# Designing a minibinder against an ArsR family regulator

A methionine sits on one helix of this target, its greasy, flexible side chain flanked by an arginine, a lysine and a glutamine. The protein is a DNA-binding transcriptional regulator of the ArsR family, from the Terrabacteria group, and its partner here is a helical minibinder of 68 residues. All structures and binding outcomes below are computational estimates, and none has been measured.

Target sequence: MHASTHPPAWSEDVVTLAVEVLRVLADPTRLQLAGLLLDEERSVSELAAALGKPTPAVSQHLAKMRMARLVITRKQGTSVLYRVENDHVRQLVTDAIGHVEHLLDDVPAHHRVAGES

Starting binder: SAAGRRRRALRRAYTAMLRTLLEVEEGDYPEVDANVDRLRRRYPELEPEDVAQFRAKFEEYVRDARAQ

Here is the predicted structure of the unmutated complex.
Amino acid sequence: MHASTHPPAWSEDVVTLAVEVLRVLADPTRLQLAGLLLDEERSVSELAAALGKPTPAVSQHLAKMRMARLVITRKQGTSVLYRVENDHVRQLVTDAIGHVEHLLDDVPAHHRVAGES
Amino acid sequence: SAAGRRRRALRRAYTAMLRTLLEVEEGDYPEVDANVDRLRRRYPELEPEDVAQFRAKFEEYVRDARAQ
Repeated sequence: MHASTHPPAWSEDVVTLAVEVLRVLADPTRLQLAGLLLDEERSVSELAAALGKPTPAVSQHLAKMRMARLVITRKQGTSVLYRVENDHVRQLVTDAIGHVEHLLDDVPAHHRVAGES
Repeated sequence: SAAGRRRRALRRAYTAMLRTLLEVEEGDYPEVDANVDRLRRRYPELEPEDVAQFRAKFEEYVRDARAQ
């Protein structure tokens, strides 16, 4: 009988946790913060300046992202520098933007000839 | 297994924490003791060190949200 219960490819608790991590990233400001951190460590003040937003607001966004382990911190003297946690997060952010860029292309599928080929 | 049950409880508690933090309004912060106590009661498979880690995460969030 109990071969008839499907083990899901992923357990329910893994899927639910993944959804909540994605919900943390599902914010225009937090996604922009992740983008600014893909290639370079930055302080809160640098990130706030880049987005034209108040430092306390950016701090709170980063705190949520850190709790979801989307970003990590490193102390450098009296400064705290942020970067994306790992290559999985980098790829997640890069793929999300890349996918949307394709969605905004009204060109039928055959029009994206492998760059120039 | 007991390790499997603990791992599931950790994920569920983590989910609950993230949901709580996402519901926190800008400029506000969670009540640490209440949230930690809720996790402990809801997820009895958590070990004391797991509960301590969730407390540390809530405290760290509050510090980061208030200090910056």

That methionine is the target's M67. In the starting model, the binder's first helix reaches it with Y14, L18 and L21, while also lying along the target's helix from D13 to V24. The following binder loop hydrogen bonds through its backbone to the target's Q60 and K64. The binder's third helix brings Y61 to M67 and sets E60 and D64 against the target's R66.

Each design is compared with the reference, meaning the best design so far, and ranking higher means better predicted binding. Replacements are always in the binder.

## 1. R12→Y and D64→N

With R12→Y and D64→N, the design ranks lower than the starting reference. Binder R12 only grazes the target's D13, whereas tyrosine rests against it and hydrogen bonds to the target's E12. Binder D64 loses its salt bridge to the target's R66, leaving asparagine with a neutral hydrogen bond. The lost charge pairing may outweigh the new contacts.

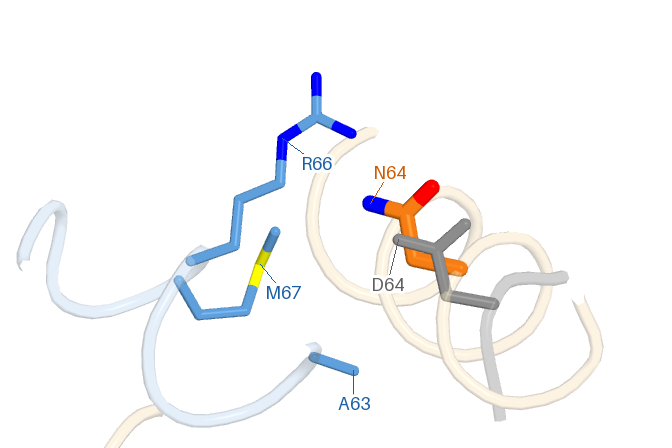
D64→N beside the target's A63, R66 and M67, with the old side chain gray, the new one orange and target residues blue. Dashes in these pictures mark polar contacts in a single prediction; the text follows the consensus of the predictions, so the two can differ.

## 2. Y14→I and Q68→F

The pairing of Y14→I and Q68→F ranks lower. Isoleucine still meets the target's L17 but has no hydroxyl to continue tyrosine's hydrogen bond to the target's M67 backbone. At the binder's tip, phenylalanine spreads over the target's V44, T55, P56 and S59, where glutamine reaches just S59. A broader footprint is not enough here.

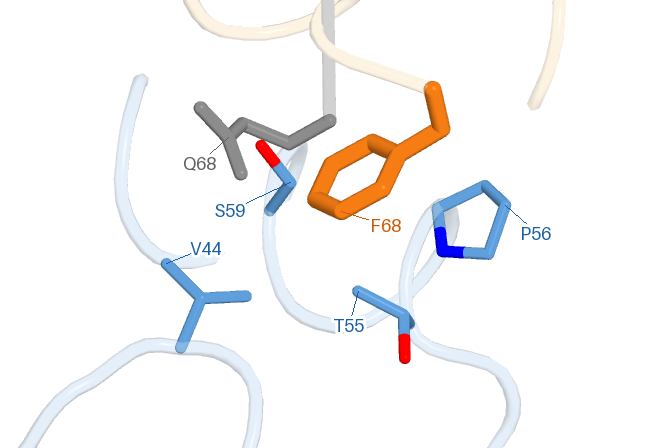
Q68→F with the target's V44, T55, P56 and S59.

## 3. E60→K and Y61→F

Making E60→K and Y61→F leaves the ranking about level, and the reference stays. Lysine turns a salt bridge with the target's R66 into a meeting of positive charges, while phenylalanine gives up the hydrogen bond to the target's Q60. Both look costly. New contacts, from binder R12 to target D13 and binder M17 to target M67, may compensate.

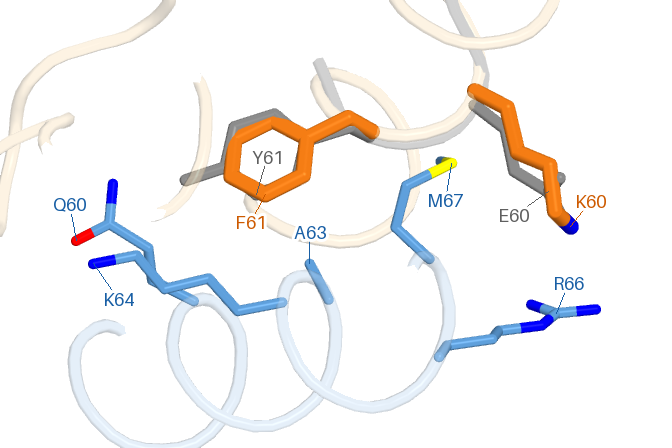
Y61→F and E60→K among the target's Q60, A63, K64, R66 and M67.

## 4. L10→M and R11→I

The design carrying L10→M and R11→I ranks higher and becomes the reference. Position 10 makes no lasting target contact either way. Isoleucine at 11 stays against the target's D13 and L17, giving up arginine's touch on V14 and its salt bridge to D13. Neighboring binder R12 takes over that bridge, and binder A67 gains a backbone hydrogen bond to the target's S59.

A plausible reading is that isoleucine suits the nonpolar L17 while R12 satisfies the acid, though neither replacement is tested alone.

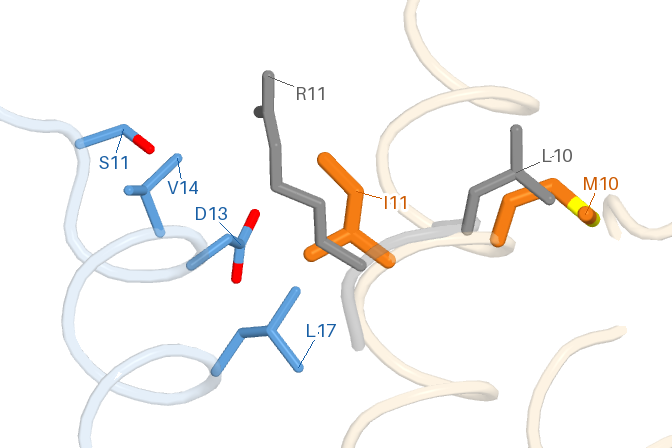
R11→I and L10→M near the target's S11, D13, V14 and L17.

## 5. Y14→R and Y61→F

Combining Y14→R with Y61→F lowers the ranking. The new side chains keep the tyrosines' nonpolar contacts, but position 14 loses its hydrogen bond to the target's M67 backbone, and position 61 its bond to the target's Q60. Since Y61→F is tolerated in design 3, suspicion leans toward position 14.

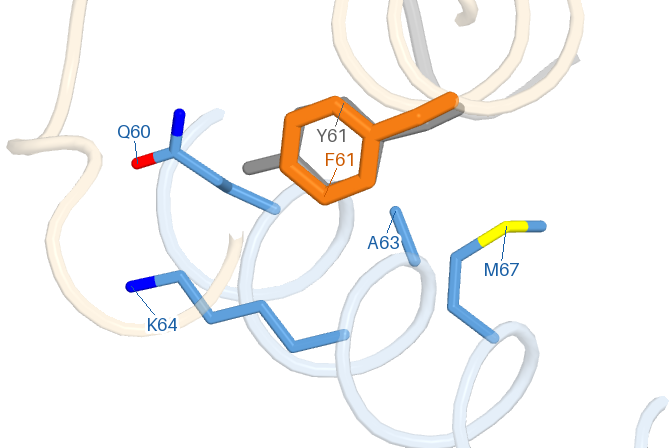
Y61→F next to the target's Q60, A63, K64 and M67.

## 6. E26→M and A67→L

E26→M together with A67→L ranks below the reference. Methionine extends the loop's contact from the target's A57 to Q60 and H61, but leucine at 67 loses the backbone hydrogen bond to the target's S59. A bulkier side chain may shift the binder's tail, or this polar stretch of target may suit glutamate better than methionine.

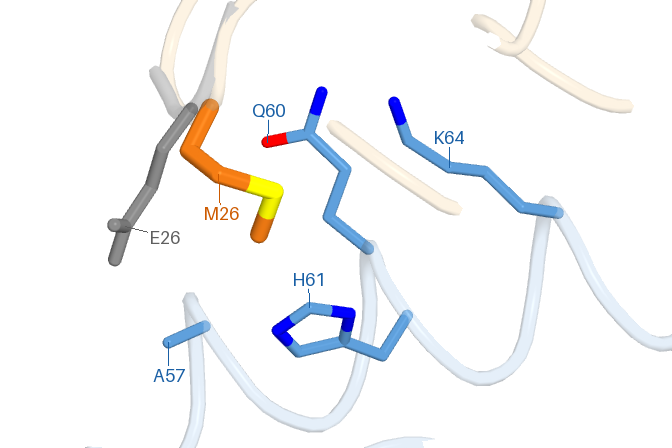
E26→M with the target's A57, Q60, H61 and K64.

## 7. L18→M and K57→F

After L18→M and K57→F, the design ranks lower. Methionine keeps leucine's contacts with the target's E20, M67 and A68 and adds V21, while binder T15 slips away from the target's T16 and L17. Phenylalanine at 57 finds no regular partner, where lysine brushes the target's M67. Branched leucine may seat the helix better than flexible methionine does.

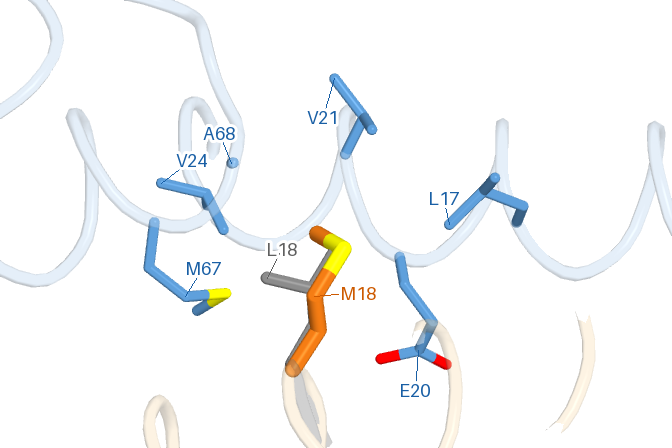
L18→M amid the target's L17, E20, V21, V24, M67 and A68.

## 8. M17→V and G27→S

A design with M17→V and G27→S ranks far lower. Valine makes steadier contact with the target's M67 than the binder's methionine does, but serine loses the backbone hydrogen bond from position 27 to the target's Q60. Glycine allows backbone angles that other residues resist, so the loop may depend on it. Valine is also a poor helix former and could share the blame.

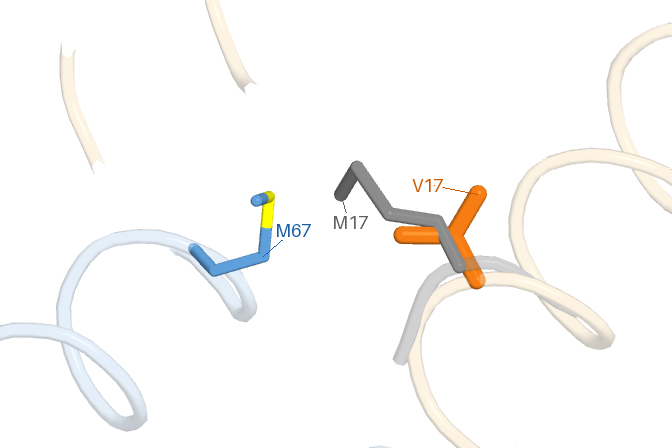
M17→V beside the target's M67.

## 9. R19→L and L21→Y

Introducing R19→L and L21→Y drops the design far down the ranking, and the model cannot place it reliably on the target. In the reference, binder R19 forms a salt bridge with the target's E20 and binder L21 lies against M67. Leucine cannot pair with an acid, and tyrosine may crowd the methionine, but there are no dependable new contacts to check.

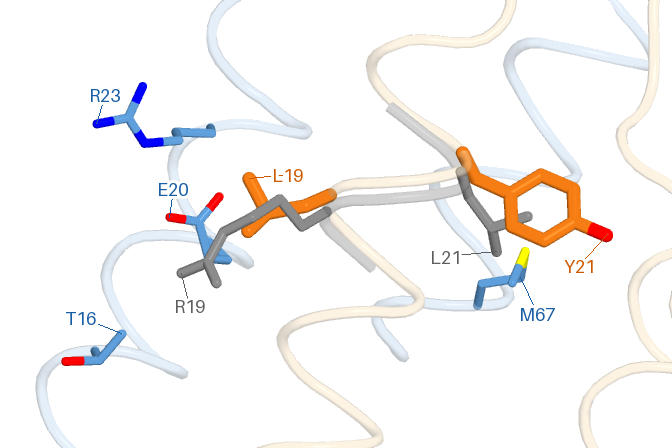
R19→L and L21→Y with the target's T16, E20, R23 and M67.

## 10. Y14→R and K57→W

This design, Y14→R with K57→W, ranks lower. Tryptophan turns lysine's glancing touch on the target's M67 into a steady one. Arginine keeps both the contact with the target's L17 and the hydrogen bond to the M67 backbone, but brings positive charge close to the target's R69. The hydrogen bond alone therefore seems insufficient, and tyrosine's neutral ring may matter too.

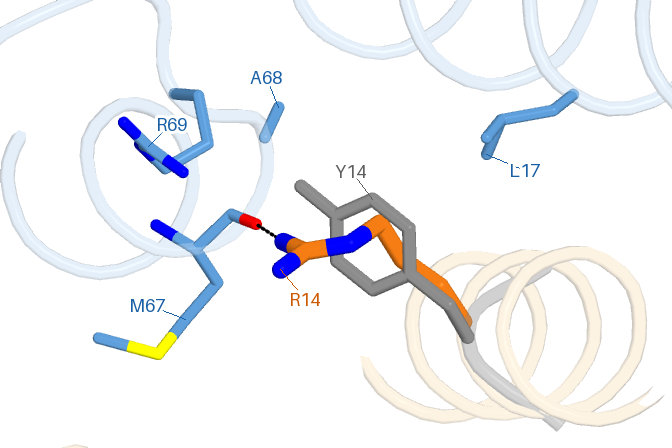
Y14→R among the target's L17, M67, A68 and R69.

## 11. Y14→E and L21→W

With Y14→E and L21→W, the result is a far lower rank. Glutamate hardly reaches the target's L17 and loses the bond to the M67 backbone, so an acid looks like no substitute for the ring either. Tryptophan adds the target's A63 to leucine's contact with M67, but binder E60 loses touch with that methionine, perhaps a sign of crowding.

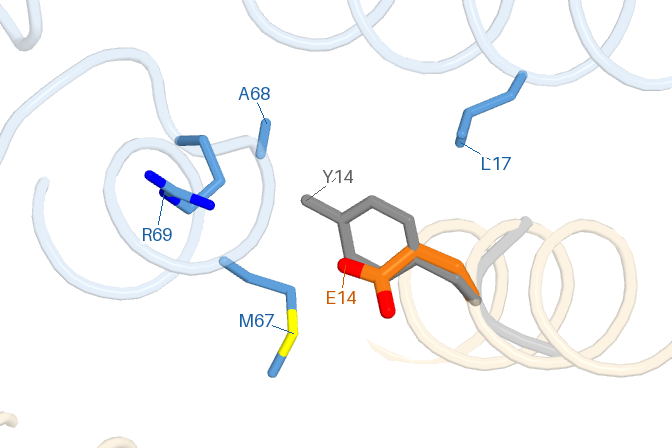
Y14→E near the target's L17, M67, A68 and R69.

## 12. L18→K and Y61→H

The replacements L18→K and Y61→H rank far lower, with no trustworthy binding arrangement predicted. In the reference, both binder positions meet the target's M67. Lysine would put a charge into the largely nonpolar spot by the target's M67 and A68, and histidine would offer a smaller, more polar ring. Either could unsettle the center of the interface.

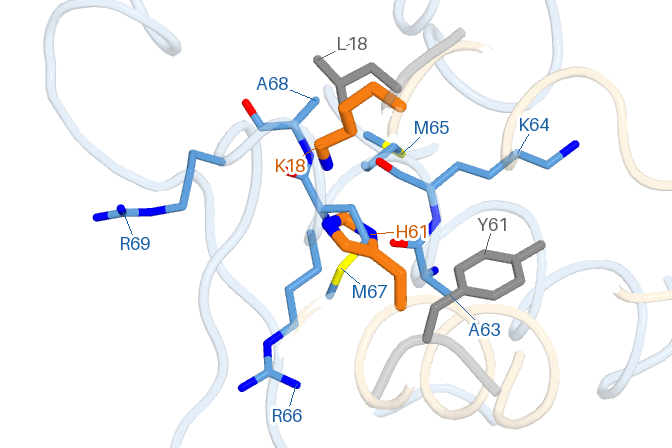
L18→K and Y61→H, laid onto the earlier design's pose, alongside the target's A63 to R69.

## 13. L21→Q and D64→E

Pairing L21→Q with D64→E ranks lower. Glutamate keeps the salt bridge to the target's R66 and reaches far enough to hydrogen bond with its Y82. Glutamine still touches the target's M67, but a polar amide is probably a poorer neighbor for methionine than leucine is. Binder E60 also loses its contact with M67.

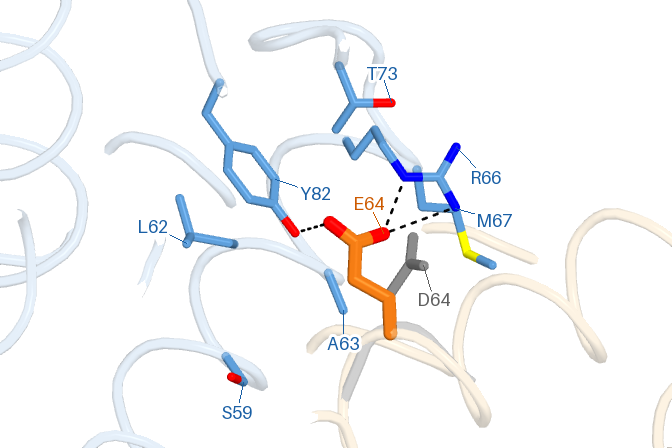
D64→E with target residues including A63, R66, M67 and Y82.

## 14. D28→R and A67→K

D28→R and A67→K yield a lower-ranking design. Position 28 keeps its backbone hydrogen bond to the target's Q60 despite the reversed charge. Lysine at 67, like leucine earlier, loses the backbone bond to the target's S59, which suggests that the tail fits best with a small residue there.

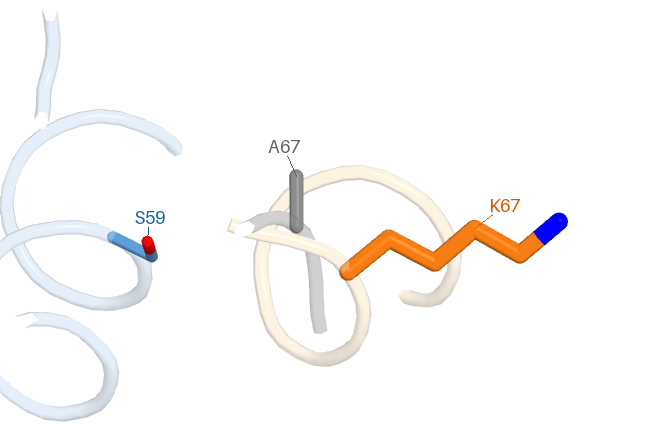
A67→K beside the target's S59.

## 15. E26→F and Q68→I

The ranking falls with E26→F and Q68→I. Phenylalanine leaves the target's A57 for Q60, and binder D28 loses its backbone hydrogen bond to that glutamine. Position 68 only skims the target before and after. The ring at 26 may be disturbing the loop's fit around the target's Q60.

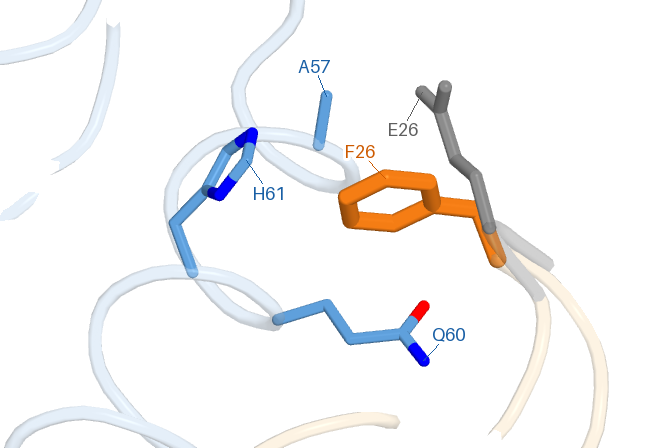
E26→F near the target's A57, Q60 and H61.

## 16. M17→F and R41→E

With M17→F and R41→E, the design ranks higher and takes over as the reference. Phenylalanine settles against the target's M67, which the binder's methionine only grazes. Binder L21 gains contact with the target's K64, and binder Y29 meets the target's Q60 and hydrogen bonds to the P56 backbone, although binder L18 leaves M67.

Aromatic rings pair well with methionine's sulfur, which could explain why this design gains while the one with valine does not. Position 41, on the second helix, has no lasting target contact, but its charge reversal may contribute indirectly.

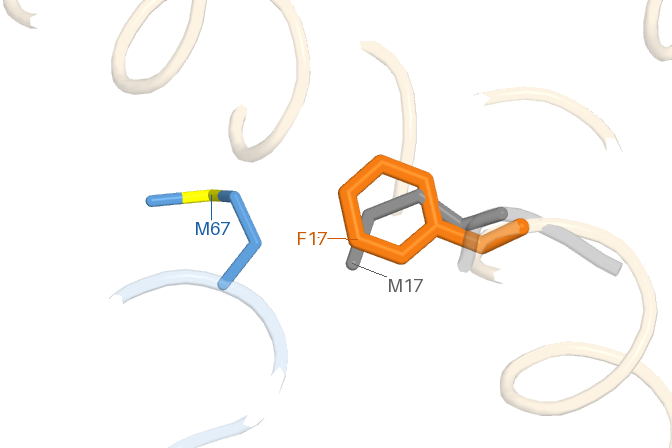
M17→F beside the target's M67.

## 17. R19→K and Y61→Q

Changing R19→K and Y61→Q sends the design far below the new reference. Lysine stays near the target's E20 but no longer forms the salt bridge. Glutamine still touches the target's A63 and M67, yet trades the hydrogen bond to Q60 for one to the A63 backbone. Binder Y29 and A65 also lose Q60. Arginine's forked tip and the ring at 61 may both be hard to replace.

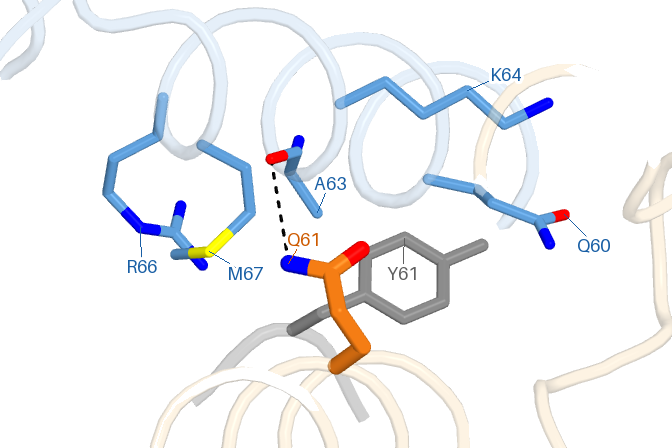
Y61→Q among the target's Q60, A63, K64, R66 and M67.

## 18. E26→D and D28→G

The loop replacements E26→D and D28→G rank lower. In the reference, binder E26 touches the target's A57 and hydrogen bonds to H61, whereas the shorter aspartate holds neither. Glycine at 28 keeps the backbone bond to the target's Q60 but may loosen the loop. Reach, as well as polarity, seems to count at 26.

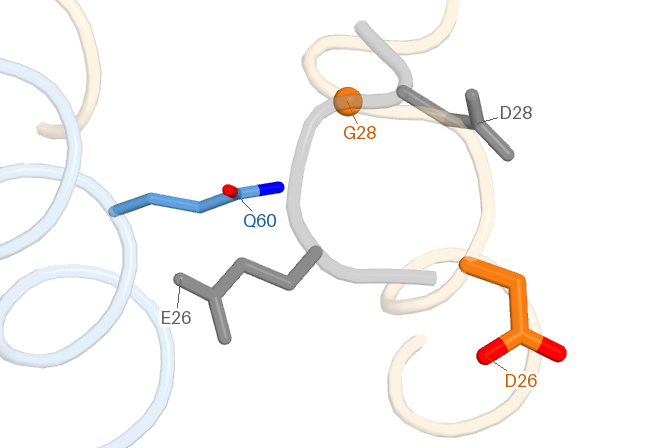
E26→D and D28→G by the target's Q60, with the old binder laid onto the new pose.

## 19. L18→G and E25→Y

With L18→G and E25→Y, the design ranks far lower and its position on the target becomes uncertain. Glycine removes the side chain that meets the target's E20, V21 and A68, and it tends to weaken helices. Binder E25 bonds to the target's Q60 through its backbone, so tyrosine's effect is harder to judge.

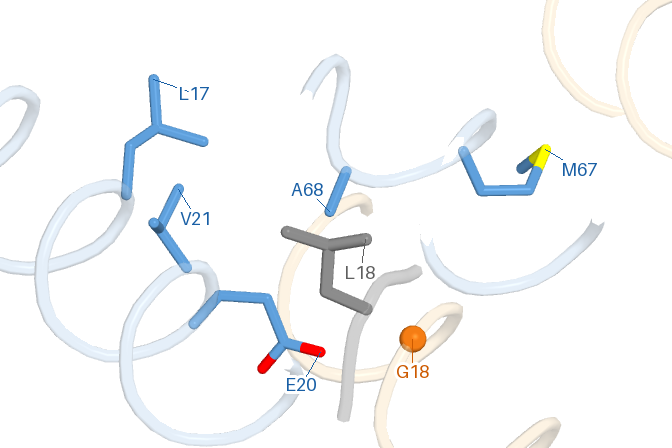
L18→G with the target's L17, E20, V21, M67 and A68.

## What this target wants

The best design overall is design 16, which carries L10→M, R11→I, M17→F and R41→E. It ranks far higher than the start, and its interface is predicted with confidence.

Final binder: SAAGRRRRAMIRAYTAFLRTLLEVEEGDYPEVDANVDRLRERYPELEPEDVAQFRAKFEEYVRDARAQ

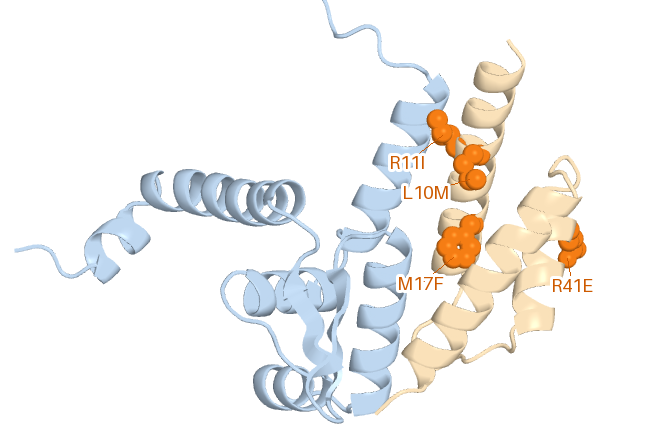
The whole final complex, with the target pale blue, the binder pale orange and side chains that differ from the start as orange spheres.

Because replacements come in pairs, preferences at single positions remain inferences. The predictions favor a nonpolar and aromatic collar around the target's M67: phenylalanine at binder position 17, leucine at 21 and a ring at 61, with tyrosine at 14 bonding to the methionine's backbone. Leucine at 18 covers the target's V21 and A68, and isoleucine at 11 meets its L17.

Around that center, they favor complementary charges, with binder R12 and R19 facing the target's D13 and E20, and an acid at 64 facing R66. The acid at 60 appears more negotiable. The loop does best with glycine at 27, its backbone bonded to the target's Q60 and K64, and a glutamate at 26 long enough to reach H61. A small alanine at 67 goes with the tail's bond to the target's S59.

The predictions argue against charge at binder position 14, charge or glycine at 18, large rings or polar groups at 21, and bulk at 26 or 67. Extra contacts are a poor guide by themselves, since several designs touch more of the target and still rank lower.